The target is the secretion system C-terminal sorting domain-containing protein from Aequorivita.

Target sequence (possibly a single domain): MADLAGVNDNALANFSLSPNPASGRVNINTTVAGEKHVVVYDVLGKQVINTTVAGNELNISSLKAGVYMVSVTQNKVSATKKLIVQ

Starting nanobody binder, numbered sequentially along the chain: QVQLVESGGGSVQAGGSLRLSCAASGNTLSRYWVGWFRQAPGKEREGVAALSPGGRSAYYADSVKGRFTVSLDNAKNTVYLQMNSLKPEDTALYYCAADVPSDDEPTFNRRFVDYWGQGTQVTVSA

A model of the two together, with the target as the first chain:
Amino acid sequence: MADLAGVNDNALANFSLSPNPASGRVNINTTVAGEKHVVVYDVLGKQVINTTVAGNELNISSLKAGVYMVSVTQNKVSATKKLIVQ
Amino acid sequence: QVQLVESGGGSVQAGGSLRLSCAASGNTLSRYWVGWFRQAPGKEREGVAALSPGGRSAYYADSVKGRFTVSLDNAKNTVYLQMNSLKPEDTALYYCAADVPSDDEPTFNRRFVDYWGQGTQVTVSA
Repeated sequence: MADLAGVNDNALANFSLSPNPASGRVNINTTVAGEKHVVVYDVLGKQVINTTVAGNELNISSLKAGVYMVSVTQNKVSATKKLIVQ
Repeated sequence: QVQLVESGGGSVQAGGSLRLSCAASGNTLSRYWVGWFRQAPGKEREGVAALSPGGRSAYYADSVKGRFTVSLDNAKNTVYLQMNSLKPEDTALYYCAADVPSDDEPTFNRRFVDYWGQGTQVTVSA
């Protein structure tokens, strides 16, 4: 059975953040429903958020305006996207 | 392709100043994110200061804002870190770094740095 090696939905294939730019909140859209581990870094790579979200919504009200990198891990797959906070 | 050589580290008393230099060869630093990380014993390497490509914007860790200034001399292909009002907690190994900009990874993050220098030690005594 070769199916185990060739049958993987990439949970993050359509990973996106909306809105972007964002204020207060941002939706983390992924292909597969379920829990996501989210780490947000500032421009210098300092971790400013480290949390787990059950749905799609990430609270970013603590973040100053600026450019951030959002790292999302779901089902052992990870991806990053730029977030602009206003 | 890019080689980075730091200098200017040393020992200084609290309140003193040091200027770190990082000379680059192999390519022009203005094309890169360039800047400085530091690592104290037992701690993770942390970003200190960075310039976006072309030197358009400067970014500083909160712990160093107002005391440190990052700059680029294009003619010498050298990035500097001017450190004023030094504190014992600034004691660390300081690394120069350069990173190729990308739309998907638009930050100066240690996890994505393409080129590192060897490090230069800064020791600040009380």

All structures and binding effects described here were computed, and none was measured experimentally.

## Mutant 1

Changing the binder's tyrosine 59 to arginine, aspartate 104 to asparagine and arginine 111 to methionine made predicted binding much weaker. In the starting design, Tyr59 in CDR2 lay against target Val43 and Leu44. In CDR3, Asp104 grazed target Thr80 and Lys81, and Arg111 rested on target Tyr41. The mutant could not be placed reliably, so its contacts were unknown. A charged side chain may have suited the hydrophobic Val43 and Leu44 poorly.

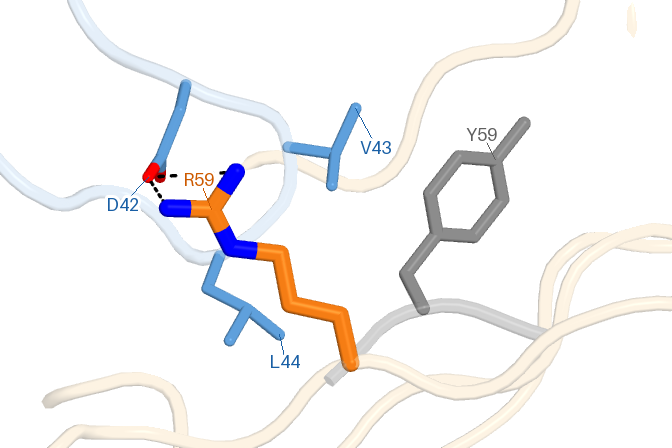
Tyrosine 59 to arginine near target Asp42, Val43 and Leu44, with the old side chain gray, the new one orange and target residues blue. Throughout, dashed lines are the polar contacts of just the one model drawn; a bond that most other predictions lack is treated as absent in the text.

## Mutant 2

Predicted binding was also much weaker with tyrosine 59 to tryptophan, phenylalanine 108 to threonine and phenylalanine 112 to isoleucine. In the starting CDR3, the backbone of Phe108 was hydrogen-bonded to that of target Val43, and Phe112 contacted target Met69. No dependable complex emerged, leaving the separate effects of the larger ring at 59 and the lost CDR3 rings unresolved.

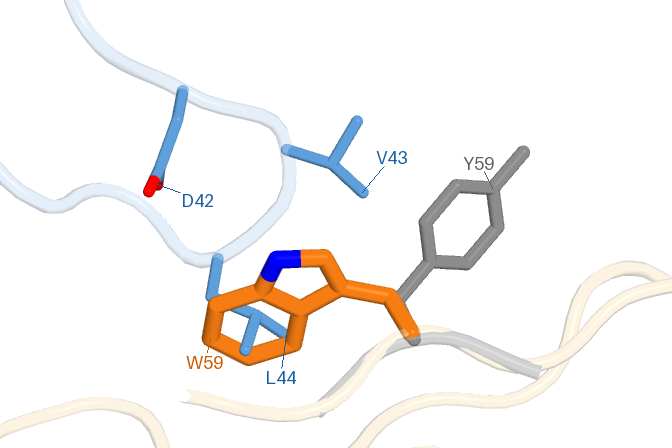
Tyrosine 59 to tryptophan, overlaid on the earlier design's pose, beside target Asp42, Val43 and Leu44.

## Mutant 3

Aspartate 99 to glutamine and glutamate 105 to isoleucine, both in CDR3, gave much stronger predicted binding. Position 99 had no persistent target contact in either form. Position 105 touched target Met69 before and after, but now offered a hydrocarbon side chain in place of a charged one, plausibly a better partner for methionine. Binder Thr107 also gained contact with target Asp42, and Phe108 added a main-chain hydrogen bond to target Gly45. Neither change was tested alone, and both were carried forward in the new running best.

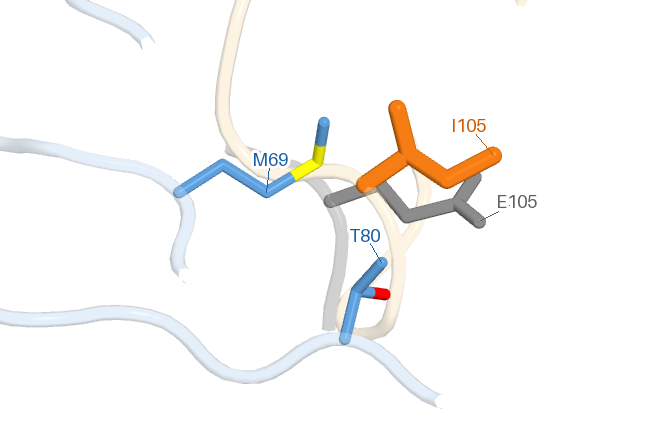
Glutamate 105 to isoleucine, with target Met69 and Thr80.

## Mutant 4

With tyrosine 59 to phenylalanine and proline 106 to glutamate, predicted binding was much weaker than for the running best. Phe59 kept the contacts with target Val43 and Leu44. Pro106, in CDR3, had touched target Met69 and Lys82; glutamate formed a salt bridge with Lys82 but left Met69. Although binder Phe108 reached target Leu44, Asp104 lost a backbone hydrogen bond to target Thr80, Ile105 left Met69, and Thr107 left Asp42. These losses suggested that the proline had helped shape the loop, a role a salt bridge could not fill.

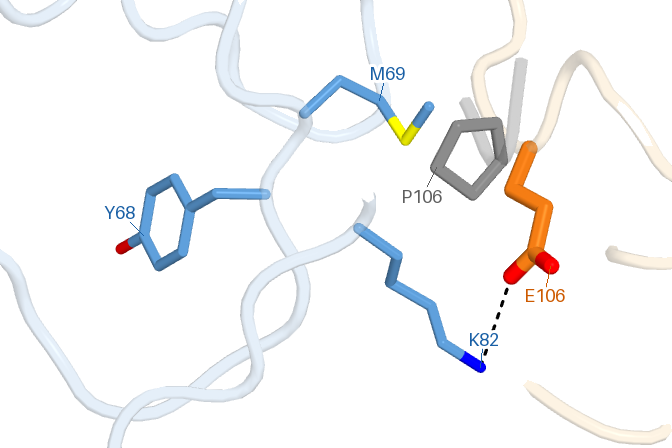
Proline 106 to glutamate, with target Tyr68, Met69 and Lys82.

## Mutant 5

Predicted binding became stronger on changing tyrosine 59 to histidine, phenylalanine 108 to leucine and phenylalanine 112 to tyrosine. The smaller His59 touched target Val43 but no longer Leu44. Leu108 preserved the main-chain hydrogen bonds to target Val43 and Gly45, and Tyr112 kept an aromatic ring against target Met69, while binder Thr107 lost its Met69 contact. The contacts did not account for the gain. This mutant became the running best, adding all three changes to Gln99 and Ile105.

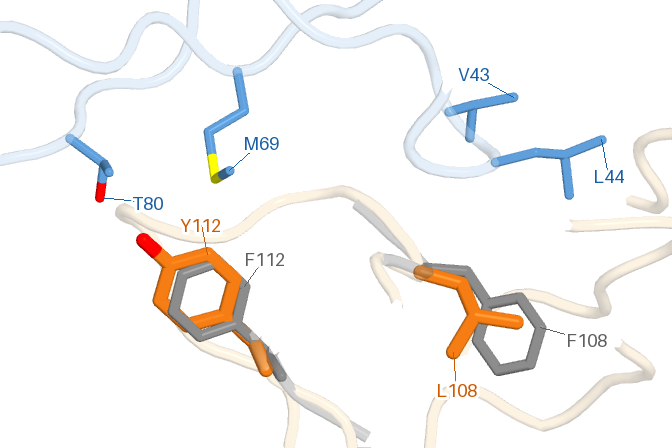
Phenylalanine 108 to leucine and phenylalanine 112 to tyrosine, with target Val43, Leu44, Met69 and Thr80.

## Mutant 6

Leucine 108 to phenylalanine, paired with asparagine 109 to histidine, left predicted binding much weaker. Position 108 kept its backbone bond to target Val43 but lost the one to Gly45. Asn109 had contacted Gly45; histidine also reached target Tyr41, which binder Arg111 no longer touched. Binder Thr107 regained target Met69. Because Phe108 had supported the Gly45 bond in mutant 3, the bulkier His109 may have contributed by displacing its neighbors.

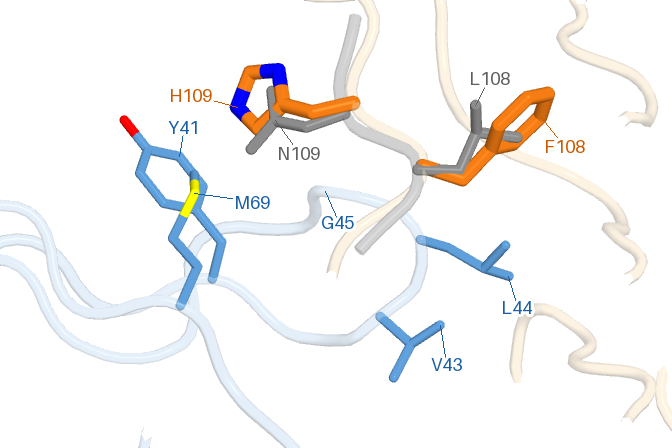
Leucine 108 to phenylalanine and asparagine 109 to histidine, with target Tyr41, Val43, Leu44, Gly45 and Met69.

## Mutant 7

The combination of proline 106 to asparagine, leucine 108 to phenylalanine and tyrosine 112 to lysine had much weaker predicted binding. In the running best, Pro106 sat against target Val67, Met69 and Lys82, and Tyr112 also met Met69. The mutant's placement was uncertain. Polar and charged replacements would be expected to cover this largely hydrophobic patch less well.

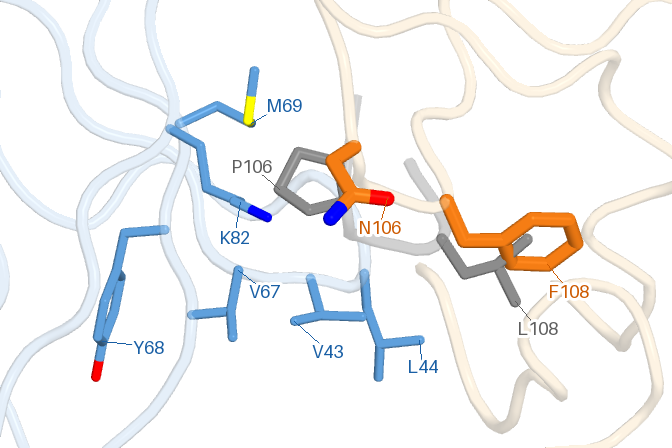
Proline 106 to asparagine and leucine 108 to phenylalanine, with target Val43, Leu44, Val67, Tyr68, Met69 and Lys82.

## Mutant 8

Much weaker predicted binding followed threonine 107 to tryptophan and arginine 111 to tyrosine. The small Thr107 had fitted against target Asp42, Val43 and Tyr68, where tryptophan may have lacked room. Arg111 had lain against target Tyr41, and arginine's flat, charged end often pairs well with an aromatic ring. Without a reliable model of the complex, both explanations remained tentative.

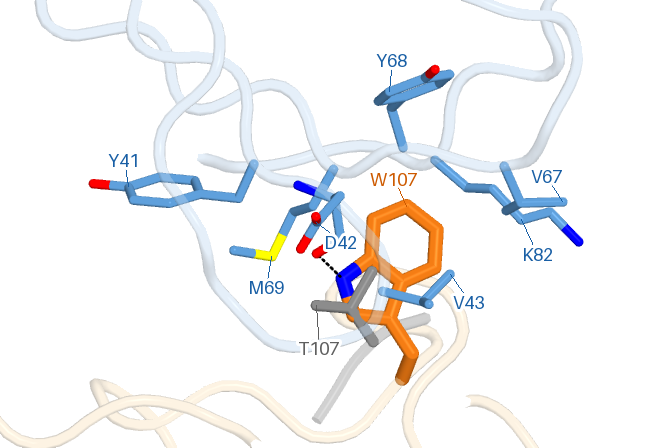
Threonine 107 to tryptophan, with target Tyr41, Asp42, Val43, Val67, Tyr68, Met69 and Lys82.

## Mutant 9

Three reversions, histidine 59 to tyrosine, isoleucine 105 to glutamate and leucine 108 to phenylalanine, made predicted binding much weaker. Tyr59 still touched target Val43, but Glu105 left target Met69 and found no lasting partner, and Phe108 lacked the bond to target Gly45. Binder Pro106, Arg111 and Tyr112 lost target Val67, Tyr41 and Met69, respectively, and binder Lys65 approached the like-charged target Lys64. Since Tyr59 and Phe108 had both been present in mutant 3, the result was consistent with a preference for a hydrophobic residue at 105.

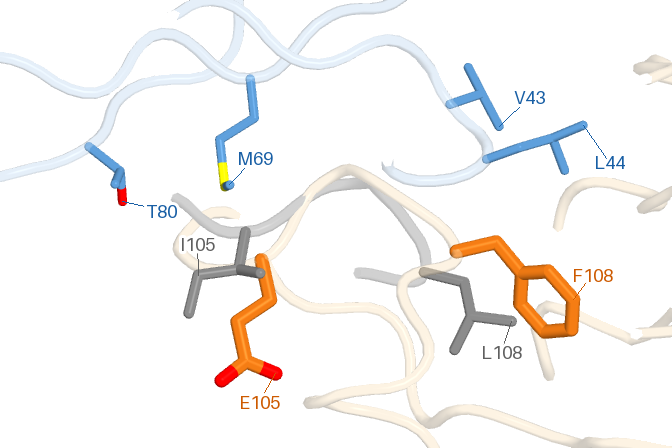
Leucine 108 to phenylalanine and isoleucine 105 to glutamate, with target Val43, Leu44, Met69 and Thr80.

## Mutant 10

For leucine 108 to glycine, asparagine 109 to threonine and tyrosine 112 to arginine, predicted binding was much weaker. No binding arrangement was established. Glycine may have made the backbone that bonded to target Val43 and Gly45 too flexible. Threonine introduced a branched side chain where Asn109 had met Gly45, and arginine replaced the ring on target Met69 with a charged group.

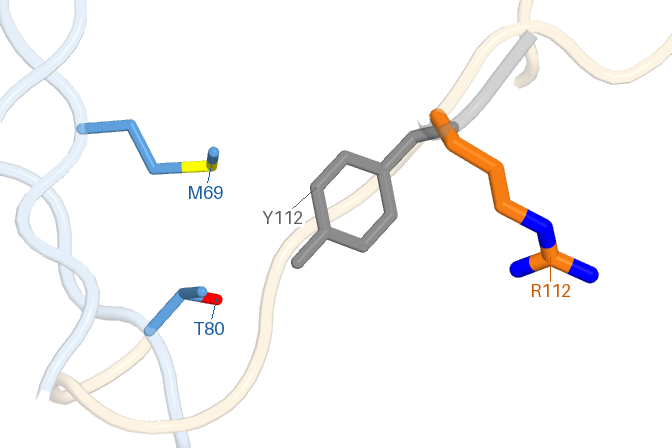
Tyrosine 112 to arginine, overlaid on the earlier design's pose, near target Met69 and Thr80.

## Mutant 11

Aspartate 104 to threonine, proline 106 to leucine and threonine 107 to tyrosine together yielded much weaker predicted binding. The original residues spanned the site, from Asp104's hydrogen bond with target Thr80, through Pro106 on target Val67, Met69 and Lys82, to Thr107 on target Asp42, Val43 and Tyr68. The new contacts could not be determined. As in mutant 8, a large ring at 107 may have caused crowding.

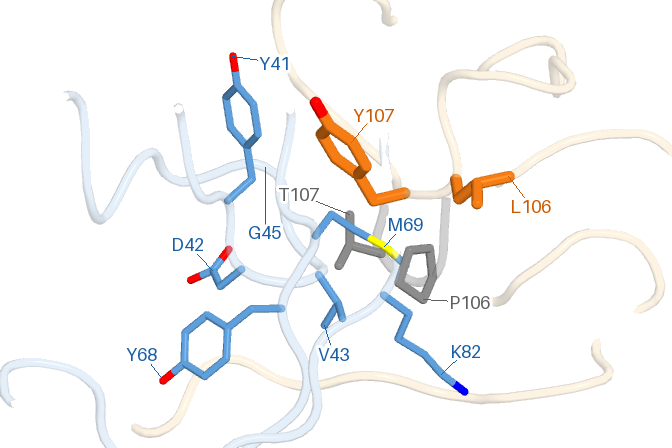
Threonine 107 to tyrosine and proline 106 to leucine, with target Tyr41, Asp42, Val43, Gly45, Tyr68, Met69 and Lys82.

## Mutant 12

Predicted binding was again much weaker with aspartate 104 to serine and proline 106 to leucine. No trustworthy complex was obtained, even with binder Thr107 intact. Leucine preserved hydrophobic character at the position facing target Val67 and Met69, so proline's shape and rigidity may have mattered. Replacing Asp104, which bonded to target Thr80 and lay near Lys81, could equally have contributed.

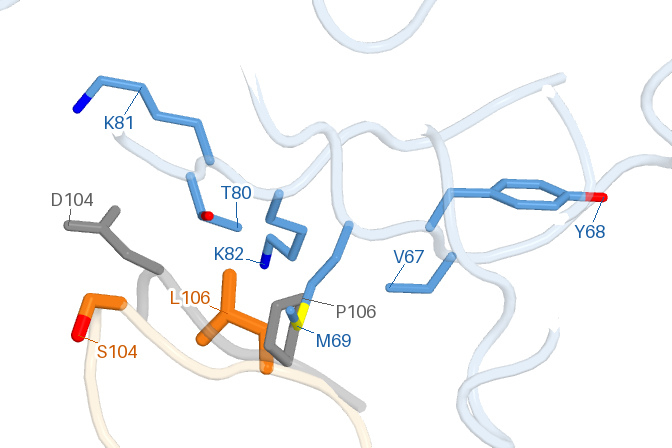
Proline 106 to leucine and aspartate 104 to serine, with target Val67, Tyr68, Met69, Thr80, Lys81 and Lys82.

## Mutant 13

Changing leucine 108 to isoleucine, arginine 111 to methionine and tyrosine 112 to leucine gave weaker predicted binding. Ile108 retained the backbone bonds to target Val43 and Gly45 and added contact with Leu44. However, Met111 did not hold target Tyr41, Leu112 only brushed target Met69, and binder Asp104 lost its bond to target Thr80. These losses probably outweighed the added contact.

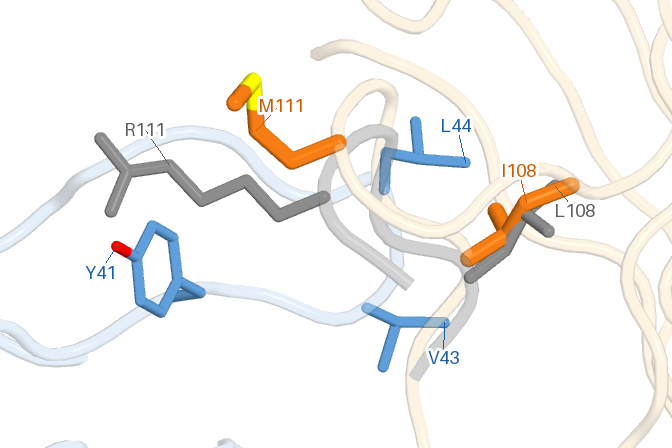
Leucine 108 to isoleucine and arginine 111 to methionine, with target Tyr41, Val43 and Leu44.

## Mutant 14

The mutant with threonine 107 to serine, leucine 108 to histidine and asparagine 109 to valine showed much weaker predicted binding. These changes rewrote the stretch that followed the target's loop from Asp42 to Gly45, and the binder's position became uncertain. Serine lacked threonine's methyl group, histidine was more polar than leucine, and valine lacked asparagine's amide; any of these could have disturbed the fit.

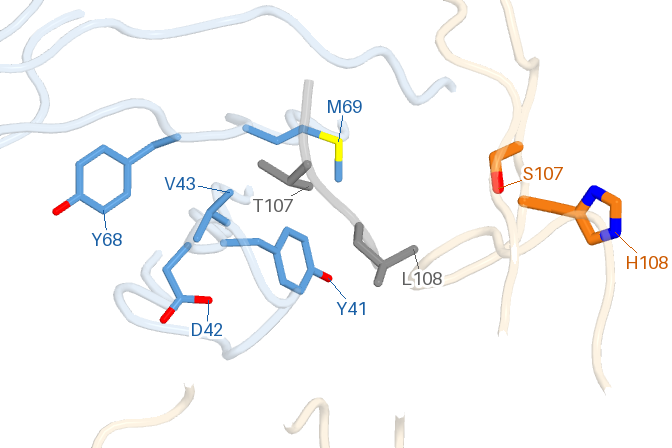
Threonine 107 to serine and leucine 108 to histidine, overlaid on the earlier design's pose, with target Tyr41, Asp42, Val43, Tyr68 and Met69.

## Mutant 15

Leucine 108 to asparagine with arginine 111 to lysine resulted in much weaker predicted binding. The complex could not be modelled reliably. Asparagine removed the hydrophobic side chain from the position bonded to target Val43 and Gly45. Lysine kept the positive charge but lacked arginine's flat end, which may have mattered against target Tyr41.

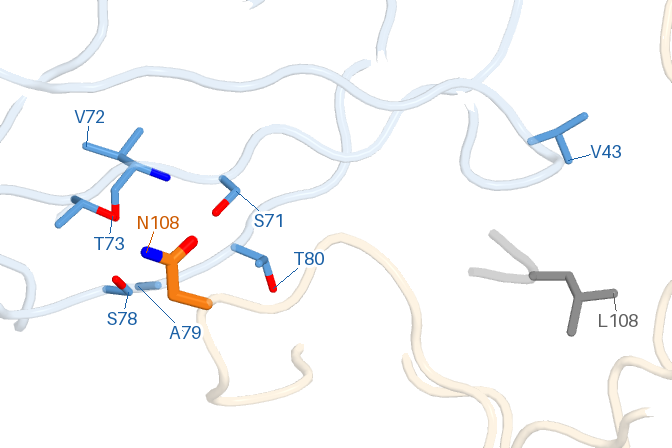
Leucine 108 to asparagine, overlaid on the earlier design's pose, with target Val43, Ser71, Val72, Thr73, Ser78, Ala79 and Thr80.

## Mutant 16

With threonine 107 to valine, leucine 108 to valine and arginine 111 to threonine, predicted binding was much weaker. Val107 kept target Asp42, Val43 and Tyr68 and added Met69. Val108 preserved the backbone bonds to target Val43 and Gly45 and added contact with Leu44. The short Thr111, however, did not maintain contact with target Tyr41. As in mutant 13, this pointed to a role for arginine, though the valines could have carried costs of their own.

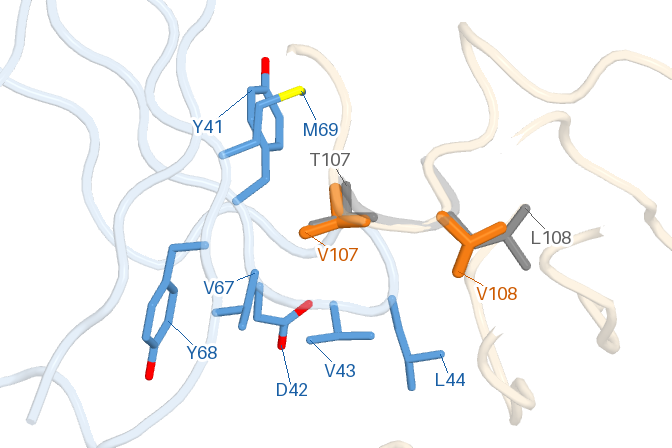
Threonine 107 to valine and leucine 108 to valine, with target Tyr41, Asp42, Val43, Leu44, Val67, Tyr68 and Met69.

## Final design and target preferences

Mutant 5 was the best overall, carrying His59, Gln99, Ile105, Leu108 and Tyr112. Its predicted binding was much stronger than that of the starting design, and its interface was modelled with moderate confidence.

Final sequence: QVQLVESGGGSVQAGGSLRLSCAASGNTLSRYWVGWFRQAPGKEREGVAALSPGGRSAHYADSVKGRFTVSLDNAKNTVYLQMNSLKPEDTALYYCAAQVPSDDIPTLNRRYVDYWGQGTQVTVSA

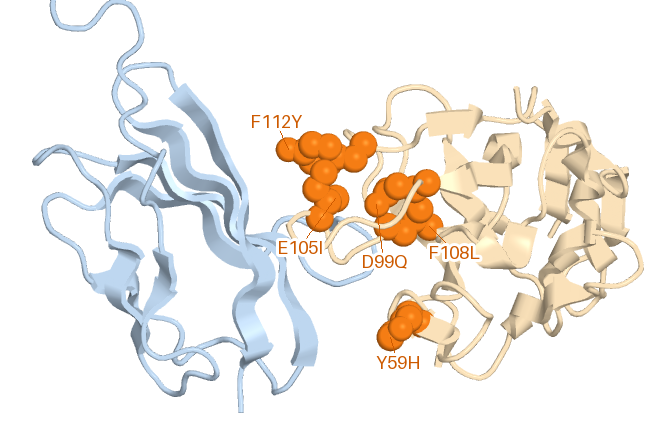
The whole final complex, with the target pale blue, the binder pale orange and side chains that differ from the start as orange spheres.

The predictions favored an interface carried mainly by CDR3, with binder Trp33 and His59 adding contact at target Val43. Because changes were always combined, each positional preference was an inference. Around target Met69, the favored binder residues were a hydrophobic isoleucine at 105, a rigid proline at 106 and an aromatic ring at 112, with Asp104 bonding to target Thr80. Along the target's Asp42 to Gly45 loop, they were a small threonine at 107, a hydrophobic residue such as leucine at 108 with its backbone bonded to Val43 and Gly45, and a compact asparagine at 109. Arginine was preferred at 111, against target Tyr41.

The predictions argued against charged side chains facing target Met69, large rings at binder position 107, glycine or polar residues at 108, and replacing Pro106 or Arg111. Neither a salt bridge to target Lys82 nor extra contact with target Leu44 was enough to strengthen predicted binding when other contacts were lost.